Researcher: The target is a VapC family toxin from a type II toxin-antitoxin system in Phyllobacteriaceae. The site spans helices and adjoining loops, and the binder is a nanobody.

Target: MAFVLDASVTAAWLLPDEESLLAEYVQDLLVRHHAAVPAVWWFEVRNTLLVAERRKHLSEDQTHFIQDSLASLPIVFDREPDERGLMEIARRNGLTVYDASYVELARRLALPLATLDKAMARAALKEQVDLVLNINP

Starting binder: DVQLVESGGGLVQAGGSLRLSCAASGFTISTYNMYWGRQAPGKGREWVSGISFLGGTTYYADSVKGRFTISRDNAKNTLYLQMNNLKPEDTALYYCARAKGFNLALAYWGQGTQVTVSS

Modeller: All structures and binding outcomes here are computed, with nothing measured in an assay. Numbering runs sequentially along each chain, without an antibody scheme.

Researcher: The binder's F102, in CDR3, shares a backbone hydrogen bond with target W13 and nestles against W13, L14, I66 and S69. Is F102R an upgrade?

Modeller: No, it's a predicted downgrade, with no reliable bound arrangement. This largely hydrophobic pocket probably resists burying a charge.

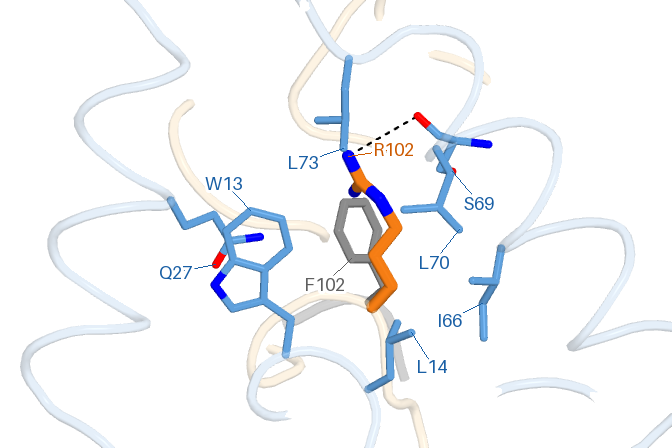
F102R near target W13, L14 and I66, with the old side chain gray, the new one orange and target residues blue. In every panel, a dashed line is a polar contact in that particular model; the discussion ignores those that don't recur across predictions.

Researcher: T57, in CDR2, rests against target F65 and D68. Does T57V reduce affinity?

Modeller: No, it raises predicted affinity and is carried forward. Valine keeps both contacts, although binder K100 loses its salt bridge to target E24. A methyl in place of the hydroxyl probably suits the target's F65 ring.

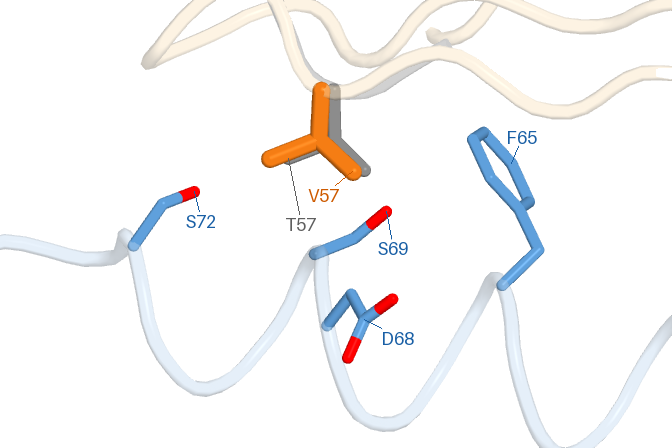
T57V beside target F65 and D68.

Researcher: Y35, in CDR1, also leans on target F65. Does the Y35V variant lose affinity?

Modeller: No, predicted affinity is about the same, and tyrosine stays. Valine makes no lasting contact, but binder L104 now meets target F65, which may compensate.

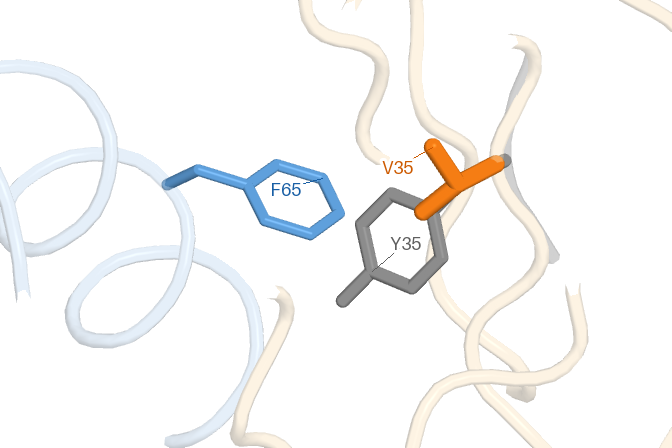
Y35V beside target F65.

Researcher: G50, in CDR2, only grazes target F65. Is G50K likely to gain or lose affinity?

Modeller: It is predicted to lose affinity, and its placement becomes uncertain. There may be no room for a long, charged side chain.

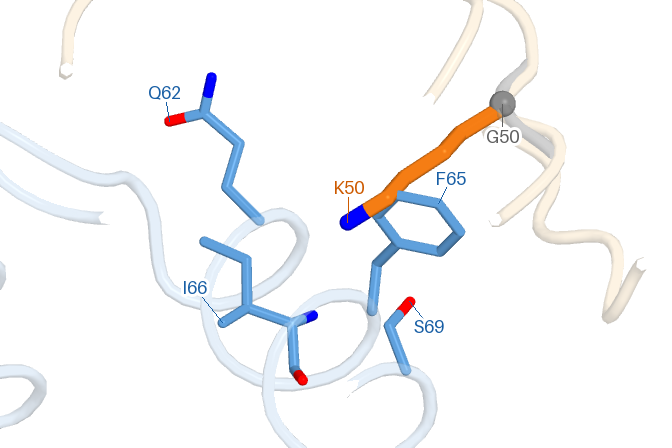
G50K overlaid on the earlier complex, near target Q62, F65 and I66.

Researcher: S52, in CDR2, brushes target F65, S69 and S72. Does S52I bind more tightly than the best design so far?

Modeller: No, predicted binding is weaker. No dependable structure emerges, so crowding by the branched isoleucine is only a guess.

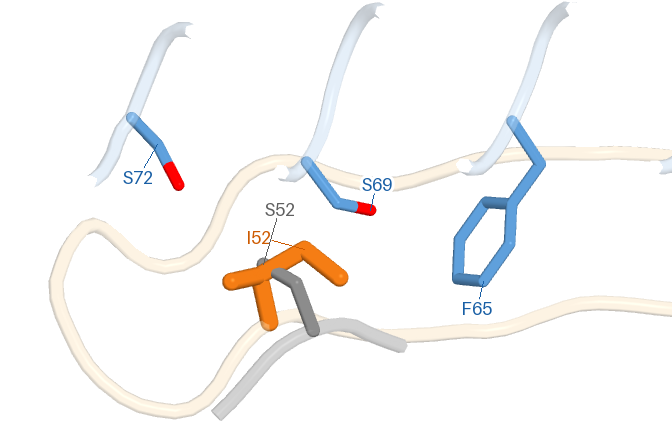
S52I near target F65, S69 and S72.

Researcher: This round pairs V57Y with G101H. Binder V57 contacts target F65 and D68, while G101, in CDR3, skims target W13 and Q27. Is the pair tolerated without loss of affinity?

Modeller: No, the predicted loss is large, with no convincing complex. Either new ring could be too bulky, but their effects cannot be separated.

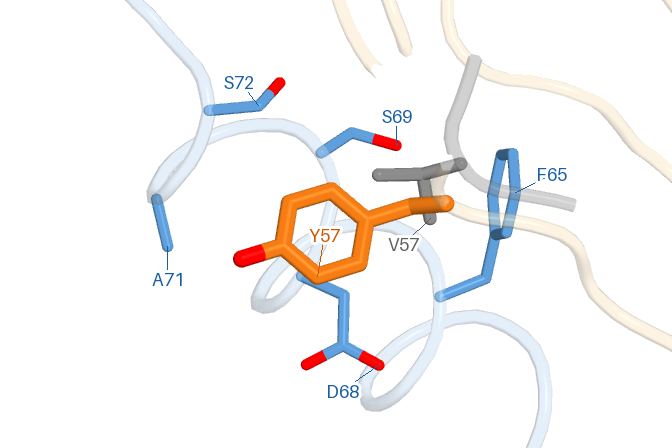
V57Y near target F65, D68 and S72.

Researcher: Binder G50 and S52 both lightly touch target F65, with the serine also skimming target S69 and S72. Is G50F with S52Q an upgrade?

Modeller: No, it's a computed downgrade, and the binder cannot be placed reliably. Together with the single edits at these positions, that suggests little spare room.

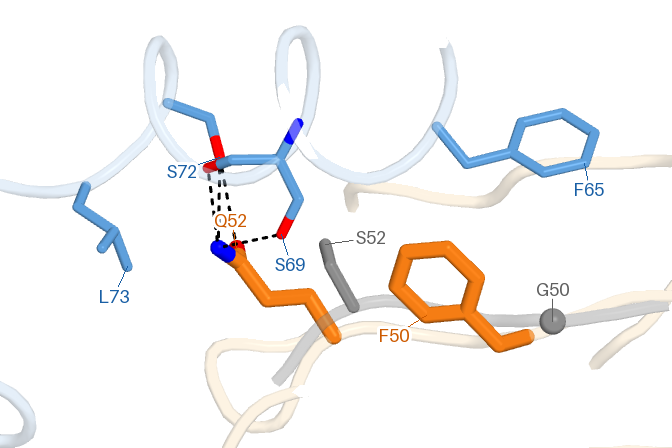
G50F and S52Q near target F65, S69 and S72.

Researcher: In CDR3, K100 forms a salt bridge with target E19, and F102 sits among target W13, L14, I66, S69 and L70. Does K100F with F102W reduce affinity?

Modeller: No, it raises predicted affinity greatly, and both edits are kept. F100 lies along target E19, S20 and E24. W102 retains the backbone bond to target W13 and also reaches target F65. Binder G101 gains a hydrogen bond to target Q27, and binder L106 meets target E19. Binder N103 shifts its hydrogen bond from the target's L14 backbone to L15, while binder L104 leaves target Q62. Broader aromatic packing plausibly outweighs the lost salt bridge, but neither edit can be credited alone.

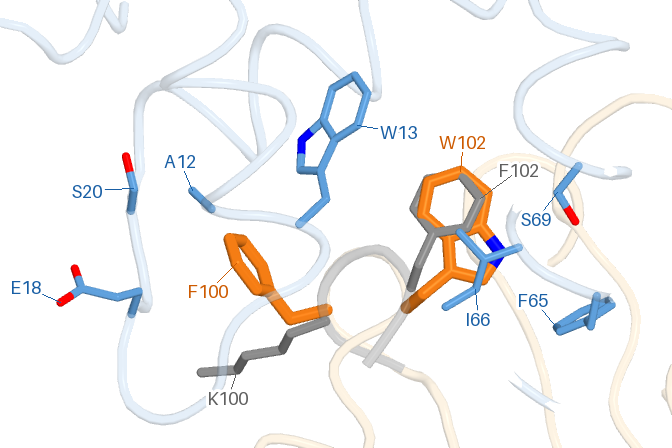
K100F and F102W near target W13, S20, F65 and I66.

Researcher: Binder Y35 contacts target F65, and N103, in CDR3, hydrogen-bonds to the target's L15 backbone. Does the variant with Y35W and N103L lose affinity?

Modeller: Yes, predicted affinity falls sharply. W35 still meets target F65, and L103 lies against target W13 through P16, but the hydrogen bond disappears and binder F100 leaves target E19. Leucine may cover backbone groups it cannot satisfy, though tryptophan's bulk could also be responsible.

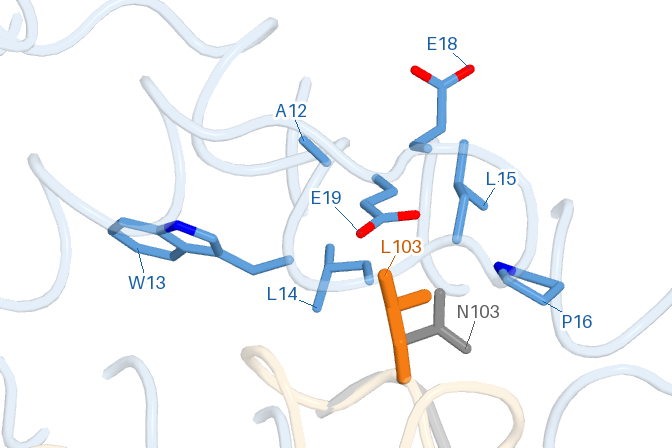
N103L beside target W13, L14, L15 and P16.

Researcher: With binder Y35 resting on target F65, is Y35G likely to gain or lose affinity?

Modeller: A large loss is expected. Glycine has no stable target contact, although binder N103 picks up target P16. Valine was tolerated in an earlier design, so some bulk may matter more than the ring itself. Glycine could leave a cavity or loosen the backbone.

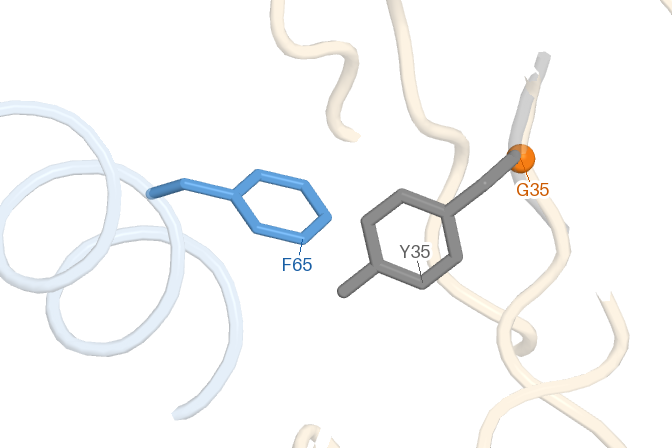
Y35G near target F65.

Researcher: Binder G101 hydrogen-bonds through its backbone to target Q27, and W102 fills the pocket beside target W13. Does G101W with W102F bind more tightly?

Modeller: No, modelled binding is far weaker. W101 takes over the pocket, against target W13, L14, I66 and L70, while F102 moves to target L58, Q62, F65 and I66. Both positions lose their backbone bonds, and binder F100 leaves target E19 and S20. The rearrangement probably costs more than a new salt bridge from binder K65 to target D61 returns.

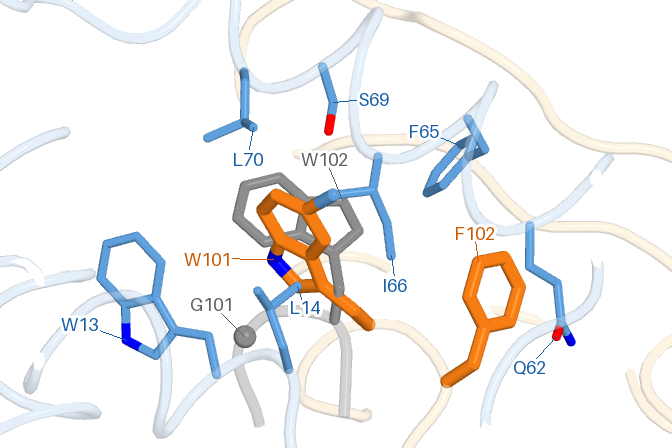
G101W and W102F near target W13, F65 and I66, with the old binder overlaid on the new complex.

Researcher: Y32, in CDR1, touches target E24 and hydrogen-bonds to it. Is Y32R tolerated without loss of affinity?

Modeller: Yes, predicted affinity even improves, making this the best design so far. Arginine forms salt bridges with target E24 and D28, and binder N103 gains contact with target P16. The two acids lie about a helical turn apart, which likely suits a long, positive side chain.

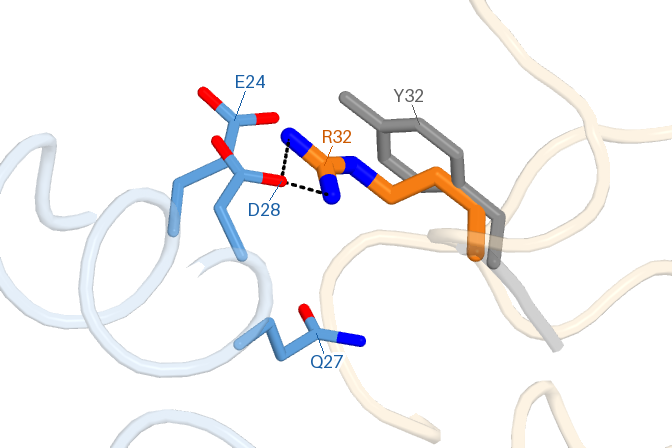
Y32R beside target E24, Q27 and D28.

Researcher: G55, in CDR2, grazes target S72, and L106, in CDR3, contacts target E19. Is G55D with L106F an upgrade?

Modeller: No, it's a steep predicted downgrade, without a trustworthy structure. Replacing glycine may strain CDR2, or phenylalanine may crowd the target's loop. This round cannot distinguish them.

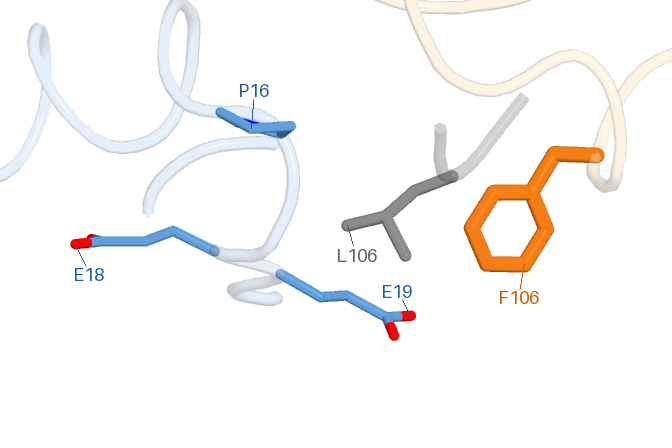
L106F overlaid on the earlier complex, near target P16, E18 and E19.

Researcher: L54, in CDR2, tucks against target L30, V31, L73 and P74, with a backbone hydrogen bond to S72. Does L54I reduce affinity?

Modeller: No, it leaves predicted affinity about as is, and leucine stays. Isoleucine loses the bond and the contact with target V31 but keeps the others, so similar hydrophobic coverage seems sufficient.

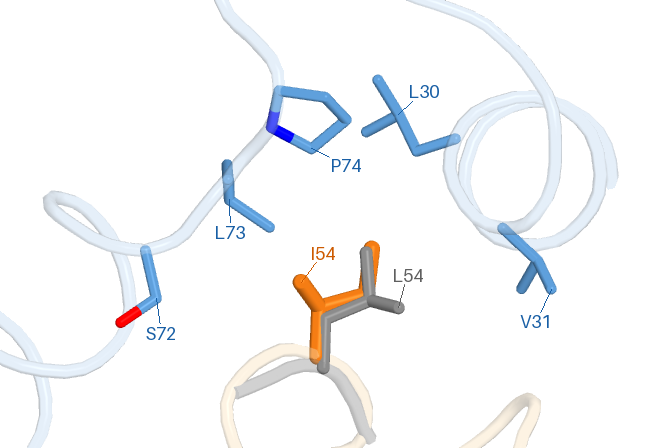
L54I near target L30, V31, L73 and P74.

Researcher: Binder G55 has just that glancing contact with target S72. Does the G55T variant lose affinity?

Modeller: Yes, the computed loss is large. Threonine finds no lasting partner, and the binder shifts. Its N33 and W47 gain contacts, but R32 loses its bridge to target E24, and binder F53 leaves target Q27 and V31. Glycine may permit a turn that threonine cannot adopt.

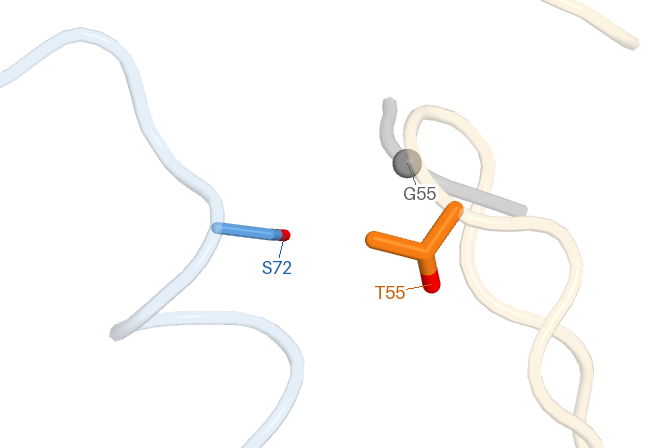
G55T near target S72.

Researcher: Binder V57 sits against target F65, D68 and S69. Is V57I likely to gain or lose affinity?

Modeller: Likely neither: predicted affinity holds, and valine stays. Isoleucine touches the same residues, so its extra carbon apparently adds little. Binder F100 gains target E18, while R32 loses its bridge to target E24.

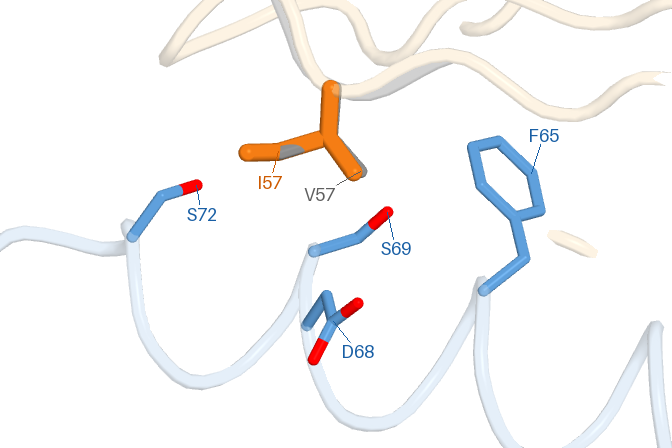
V57I beside target F65, D68 and S69.

Researcher: Binder L54 covers target L30, V31, L73 and P74. Does L54D bind more tightly than the best design so far?

Modeller: No, predicted binding is far weaker. Aspartate merely brushes target S72, and binder F53 loses target Q27. Unlike isoleucine, a short, charged side chain probably cannot cover this greasy patch without a heavy cost for shedding water.

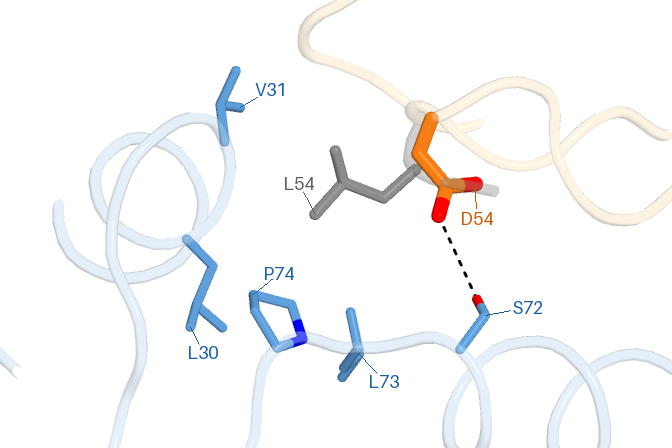
L54D near target L30, V31, S72 and P74.

Researcher: Binder R32 bridges target E24 and D28, and Y35 meets target F65. Is R32Y with Y35D tolerated without loss of affinity?

Modeller: No, predicted affinity drops steeply, and the bound arrangement is unclear. R32Y reverses a favorable edit, and Y35D would put a charge beside a hydrophobic ring. Both may contribute.

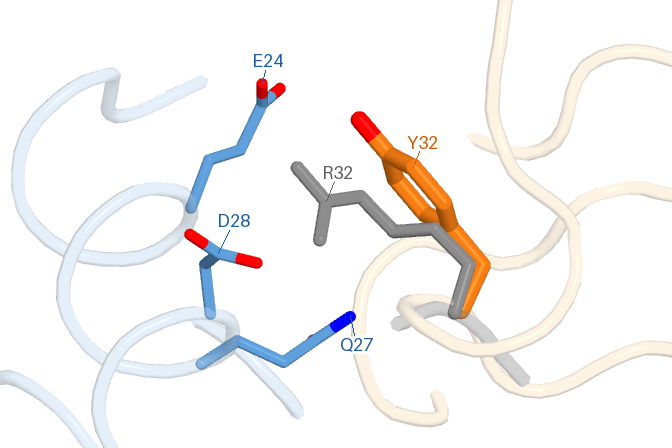
R32Y near target E24, Q27 and D28.

Researcher: Which design is best overall?

Modeller: The one carrying Y32R, T57V, K100F and F102W. It is predicted to bind far better than the start, with a confidently modelled interface.

Final binder: DVQLVESGGGLVQAGGSLRLSCAASGFTISTRNMYWGRQAPGKGREWVSGISFLGGVTYYADSVKGRFTISRDNAKNTLYLQMNNLKPEDTALYYCARAFGWNLALAYWGQGTQVTVSS

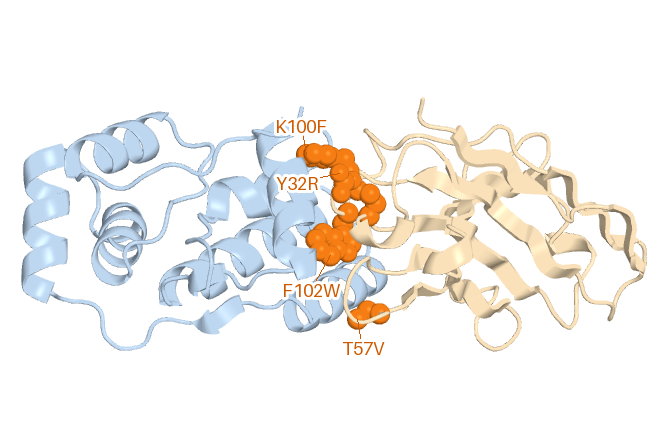
The whole final complex, with the target pale blue, the binder pale orange and side chains differing from the start as orange spheres.

Researcher: What does this target want from a binder?

Modeller: The predictions favor aromatics at binder positions 100 and 102, with phenylalanine along target E19 to E24 and tryptophan in the pocket by target W13, a gain seen only as a pair. They favor arginine at 32 for target E24 and D28, leucine or isoleucine at 54 for the patch around target L30 and L73, and valine or isoleucine at 57. Binder F53 and Y59 add packing, and position 35 seems to need some uncharged bulk near target F65.

They also favor keeping binder G50, S52 and G55 small, and preserving the hydrogen bonds of G101 and N103, though those two change only in paired edits. They disfavor charge at 54 or 102, where the target surface is largely hydrophobic, and removing the side chain at 35.